Designing a minibinder against a bacterial EF-hand domain-containing protein

The binder covered a patch of helices and loops on a bacterial EF-hand domain-containing protein, including the target's N-terminus. All structures and binding effects described here were predicted by computation, and none was measured in a laboratory.

Target sequence: MIDYTKFDVMFMDEVIASVDLKPEGSDKPYVINYIKGFNKQFSPDSEGYITKEELERWLKWRVFPSTRVNAKELLAKLGLNNYNRWAIVRKTHGVMADDEIWIRFKGETLKHRDVTLRKYLYYPEEA

Starting binder, 63 residues: GLELFRGMDRDEFVDYILNMAYQDDEEEERFKKENGLSSDAELFAFLVKRAHKLYDRIMAALQ

In silico complex, binder last:
Amino acid sequence: MIDYTKFDVMFMDEVIASVDLKPEGSDKPYVINYIKGFNKQFSPDSEGYITKEELERWLKWRVFPSTRVNAKELLAKLGLNNYNRWAIVRKTHGVMADDEIWIRFKGETLKHRDVTLRKYLYYPEEA
Amino acid sequence: GLELFRGMDRDEFVDYILNMAYQDDEEEERFKKENGLSSDAELFAFLVKRAHKLYDRIMAALQ
């Protein structure tokens, strides 16, 4: 069973961060960055926690904005009636056309080739 | 009845619950307040958890 409260942030097939939305003993998301510097995804405090606002701000870059002209059509293609960024990333895995970053939820065995919008670009022999 | 759900897989049922919980922004905000939910993340997690519990009960009853 897939646990949507825990996920890895992926760069292609490498884990670059992990996130726990409901850690034991805290209402704050818990994060581990495996990459430092330019590609660091989150800025946790000394105990590993981020604010809910930081997490939602990060997620905002992984989905279409609710104000996009064709947002309703995009939701319908995903089988969704309502705009919720977490419900959207459950379907899209946060894949965007302009980078190689995506979200793999705990229990998923997906690879970048399974989720990329640009399979022909990255995996031409498989396309 | 429960026959509506026969043959529906778990992911389809999660979609069903996410889509049926509220129909507009006003209902969504009321739903969040009534259930003590303060964010979209909490709302999503709450509905997914409810969907899994209900799916297990429905499929057991259909067996």

At the start, the binder's first helix set D11 and D15 against target R90, with D15 also reaching target K91, while binder N19 and Y22 met the target loop around N81 and N82. From the binder's third helix, A41 and F44 rested on target W86, and E42 paired with target K52. Each step mutated the working design, meaning the best binder so far.

1. When D15->K and A41->K were introduced, the predicted complex was far weaker. No reliable binding arrangement emerged. Lysine at 15 replaced the acidic partner of target R90 and K91 with a like charge, while lysine at 41 put a long, charged chain where alanine had met target W86. Either could have been responsible.

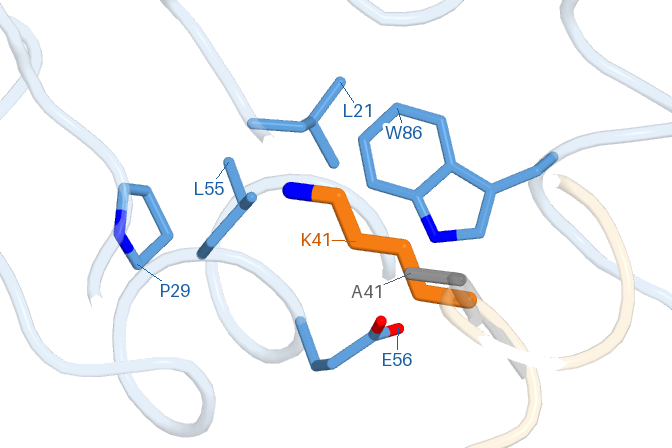
A41->K laid onto the earlier pose, with the old side chain gray, the new one orange and target residues, including L21, L55 and W86, blue. Here and below, any dashes link polar atoms that lie close in one sampled model; only those that persist from model to model count as bonds in the text.

2. N19->S with H52->V was likely a major setback. Binder N19 had hydrogen-bonded to the backbone of target G79 and N81, and binder H52 had lain against target M1. The variant could not be placed with confidence, perhaps because the shorter side chains filled these sites poorly.

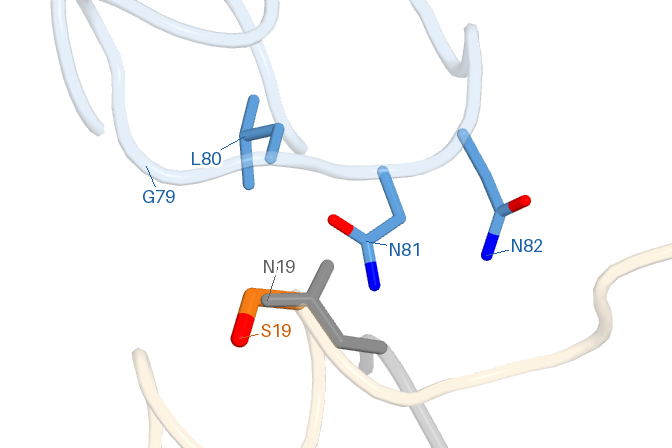
N19->S laid onto the earlier pose, beside target G79, L80, N81 and N82.

3. D15->H with D40->S was expected to weaken binding. The binder adopted a different pose. Position 15 exchanged its salt bridges for contacts with target W61, M96 and D98, while position 40 lost a backbone hydrogen bond to target N84 and only grazed target R118 and L121. The new contacts apparently did not repay the losses.

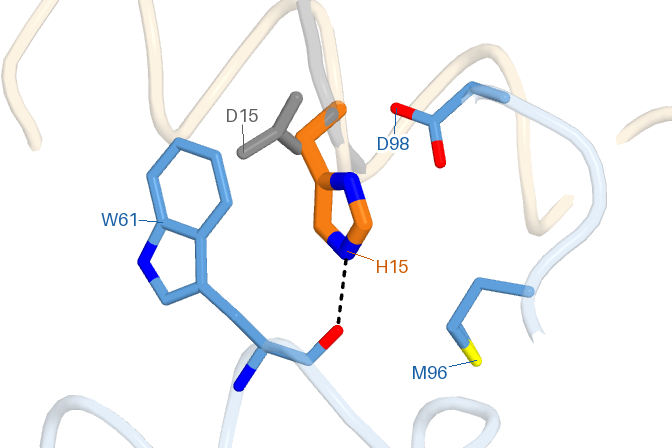
D15->H near target W61, M96 and D98, with the old binder laid onto the new pose.

4. Carrying Y22->R and A41->E, the binder was predicted to bind far worse than the working design. Its placement became uncertain. Binder Y22 had leaned on target N82 and made a backbone hydrogen bond to it, and binder A41 had touched target W86. Both sites gained a charge, and their effects could not be separated here.

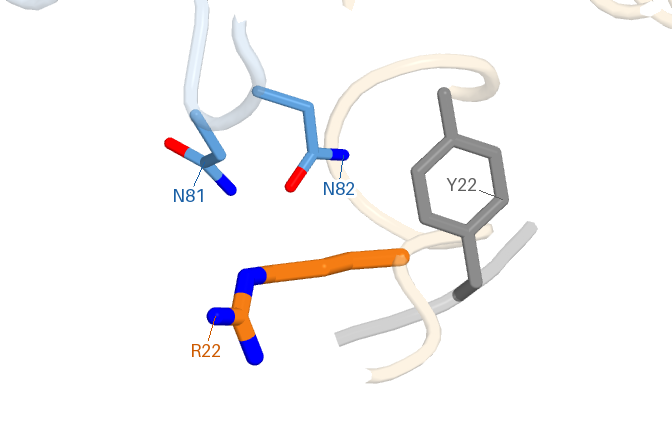
Y22->R laid onto the earlier pose, beside target N81 and N82.

5. When A41->D was introduced alone, the modelled complex was far weaker. No dependable pose remained. Burying a carboxylate strips away its water at a high cost, so the site beside target W86 probably disfavored charge, a reading that also fitted the lysine and glutamate variants.

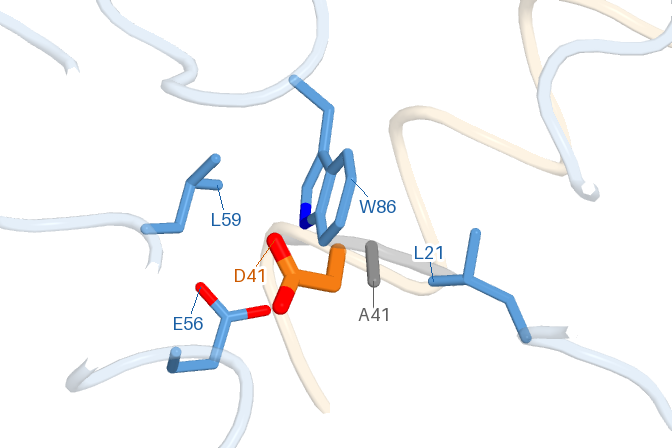
A41->D laid onto the earlier pose, among target L21, E56, L59 and W86.

6. D9->S with S38->E was likely an improvement. Both lay in binder loops. S38 had only brushed target K52, and neither new residue held a steady contact, so the contacts did not explain the gain. Both mutations entered the working design.

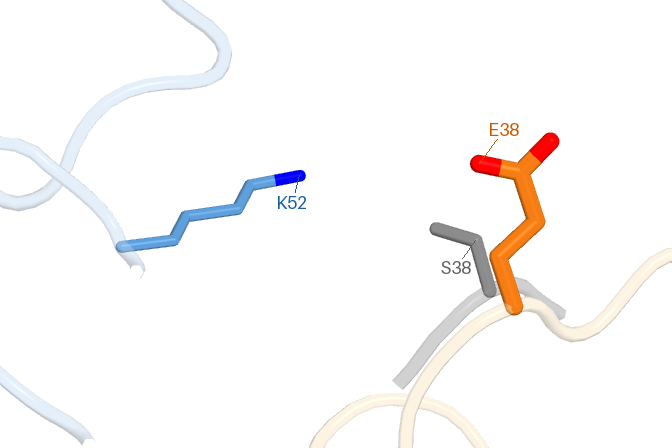
S38->E shown with target K52.

7. A45->V was expected to improve binding. Alanine at this third-helix position had made no lasting contact, whereas valine reached target T5. Its two extra methyl groups plausibly filled a small gap at the interface. The mutation was kept.

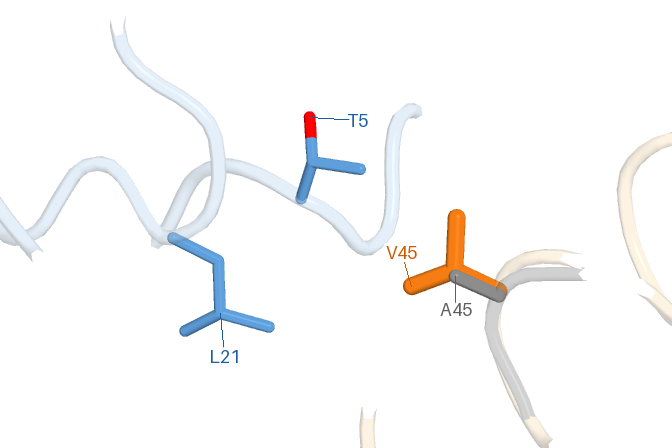
A45->V beside target T5 and L21.

8. Carrying D15->E and N19->L, the binder was computed to bind far worse than the working design. It found no convincing pose. Glutamate preserved the charge that had paired with target R90 and K91 but extended its reach, and leucine's side chain could not reproduce asparagine's hydrogen bonds to the target backbone. Geometry, polarity or both may have mattered.

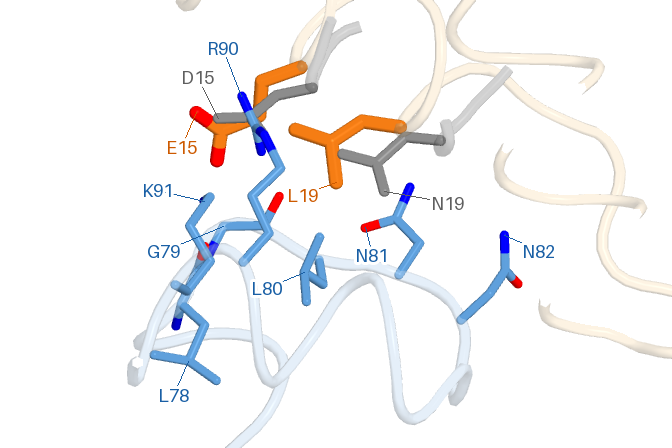
N19->L and D15->E laid onto the earlier pose, near target G79, N81, R90 and K91.

9. When L2->I, Q23->A and E27->N were introduced, the predicted complex was weaker. Binder positions 2 and 27 had no steady contacts before or after, while position 23 traded a faint touch on target N82 for a backbone hydrogen bond to N81. The pose shifted, taking binder D11 and V14 off target R90 and bringing D11 to target M1 and I2. No single cause stood out.

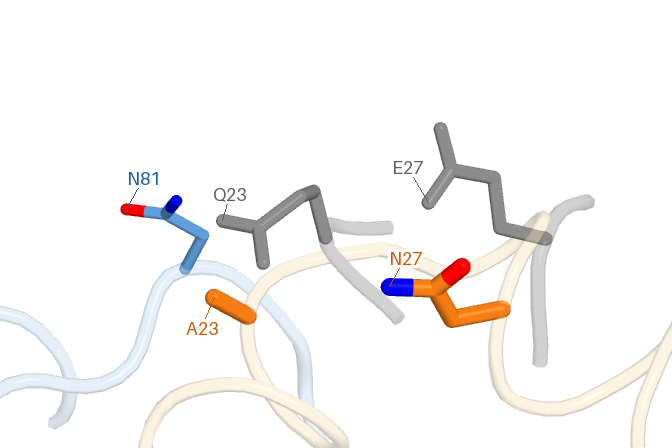
Q23->A and E27->N with target N81, the old binder laid onto the new pose.

10. N19->D with M20->I was likely a severe setback. The binder could no longer be positioned reliably. Its M20 had held no steady contact, but its N19 had bonded to the backbone of target G79 and N81. Aspartate has asparagine's shape but adds a charge and lacks the amide's hydrogen-bond donor, which may have suited this loop less well.

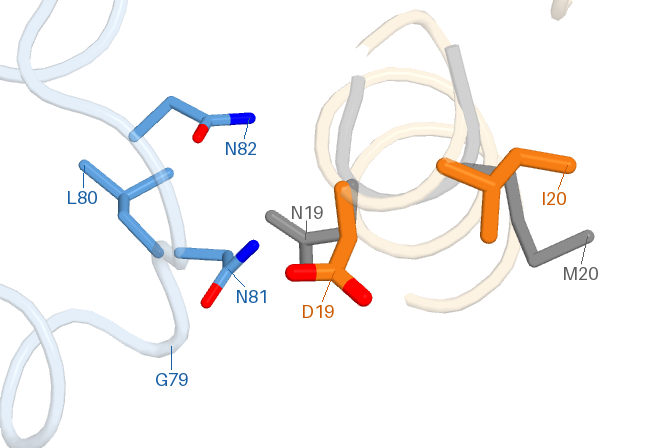
N19->D and M20->I near target G79, L80, N81 and N82.

11. D15->Q with A41->M was expected to weaken binding. Glutamine hydrogen-bonded to target R90 and the backbone of L78 and G79, but the salt bridges at position 15 were gone. Methionine kept the contact with target W86 and added L21 and K52. The lost charge may have outweighed that packing, or methionine may have been too bulky.

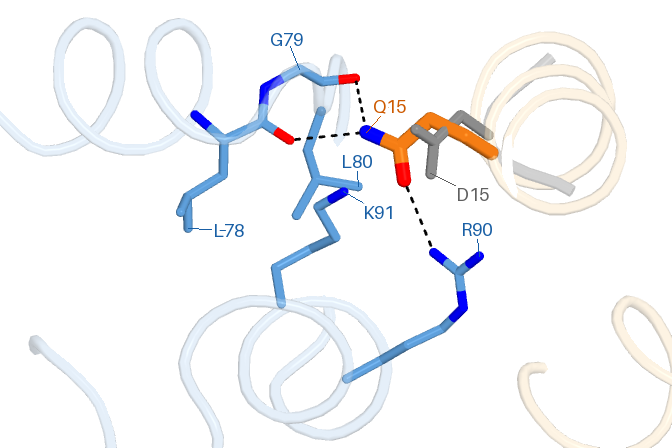
D15->Q among target L78, G79, R90 and K91.

12. Carrying N19->S and H52->W, the binder was predicted to bind much worse than the working design. Serine merely skimmed the target loop that asparagine had hydrogen-bonded, and tryptophan lay on target D3 instead of M1. New contacts from binder A41 to target E56 and binder V45 to target L21 did not compensate. As in step 2, serine was a suspect but was not isolated.

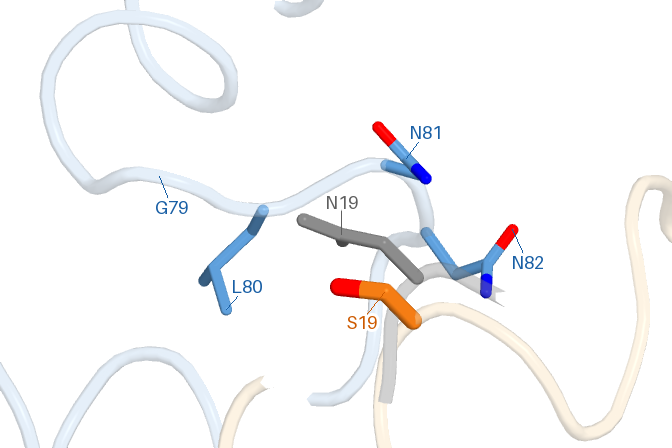
N19->S beside target G79, L80, N81 and N82.

13. When L18->P and Y22->E were introduced, the computed complex was much weaker. No trustworthy pose was found. In the working design, L18 only lightly touched target N82, A87 and R90, but proline lacks a backbone NH and could have distorted the first helix. Glutamate also removed the ring that had rested on target N82.

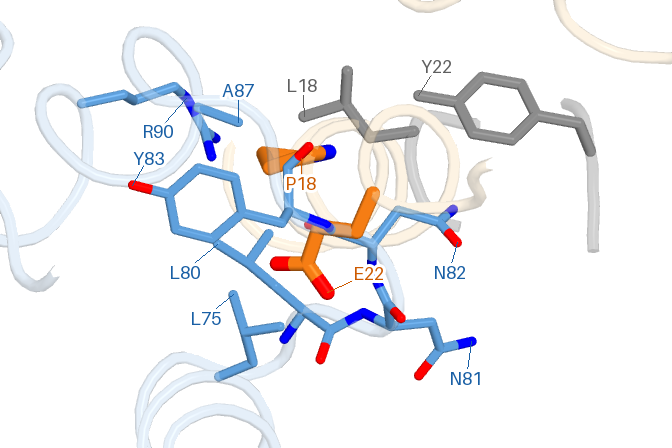
L18->P and Y22->E laid onto the earlier pose, near target N82, A87 and R90.

14. The combination of N19->D, A41->T and K49->E was likely a large setback. Aspartate hydrogen-bonded to target N81 and N82 but lost the bond to G79. Threonine added hydrogen bonds to target E56 and W86, and the previously unengaged position 49 formed a salt bridge with target K22. The pose shifted, moving binder D11 and V14 from target R90 toward Y4. These plentiful contacts did not readily explain the loss.

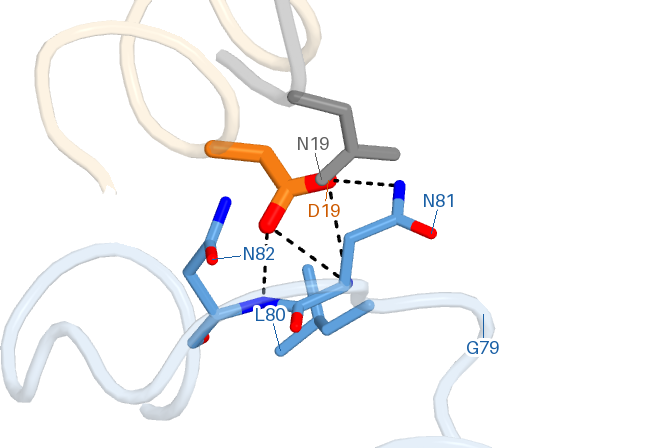
N19->D beside target G79, L80, N81 and N82.

15. E42->Y was expected to weaken binding greatly. A bulky, neutral ring replaced the glutamate that had formed a salt bridge with target K52, and the binder's placement became unreliable. As the only mutation, it suggested that this charge pair was an anchor, though tyrosine's size could also have interfered.

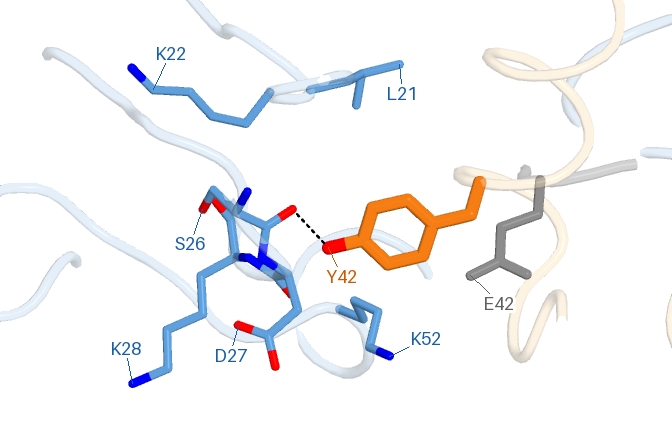
E42->Y laid onto the earlier pose, near target L21, K22 and K52.

16. Carrying E28->N, S39->T and A41->T, the binder was predicted to bind better than the working design. Position 28 still held no steady contact, while position 39 gained one with target E56. Where alanine had met only target W86, binder T41 nestled against target L21 and L55 and hydrogen-bonded to E56 and W86, a mixed site that seemed to suit its methyl and hydroxyl groups. Binder D11 and V14 left target R90, as in steps 9 and 14, so that shift alone did not decide the outcome. All three mutations were kept, with no way to credit just one.

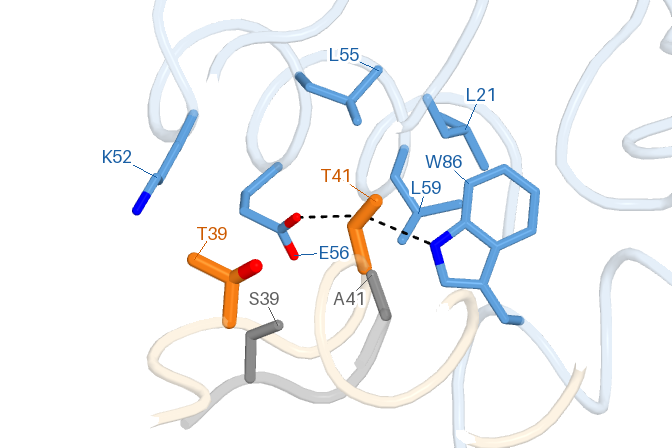
A41->T and S39->T among target L21, L55, E56 and W86.

The best design overall carried D9->S, E28->N, S38->E, S39->T, A41->T and A45->V. It had a confidently modelled interface and was predicted to bind far better than the starting binder.

Final binder: GLELFRGMSRDEFVDYILNMAYQDDEENERFKKENGLETDTELFVFLVKRAHKLYDRIMAALQ

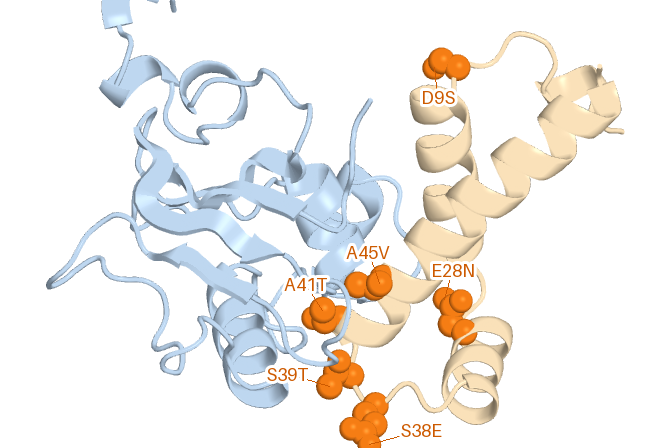
The whole final complex, with the target pale blue, the binder pale orange and side chains that differ from the start as orange spheres.

Against this target, the predictions favored a third helix with a largely nonpolar face: binder F44 against target Y4, L21, W86 and R90, with binder V45 and V48 near target T5. Valine at 45 was the one gain isolated by a single mutation. Position 41 fared best with a small, uncharged side chain, alanine or threonine. Around this core, the final model paired acids with bases: binder E38 and E42 with target K52, binder D40 with target R85, and binder D15 with target R90.

On the first helix, the predictions favored keeping aspartate at 15 and asparagine at 19, the latter finally hydrogen-bonding to target R90 and K91. Every variant replacing either fared worse, although each carried other mutations too. The clearest things to avoid were aspartate at 41 and tyrosine in place of the acid at 42. With less certainty, the predictions also argued against other charges at 41, charged replacements for binder Y22 and proline within the first helix.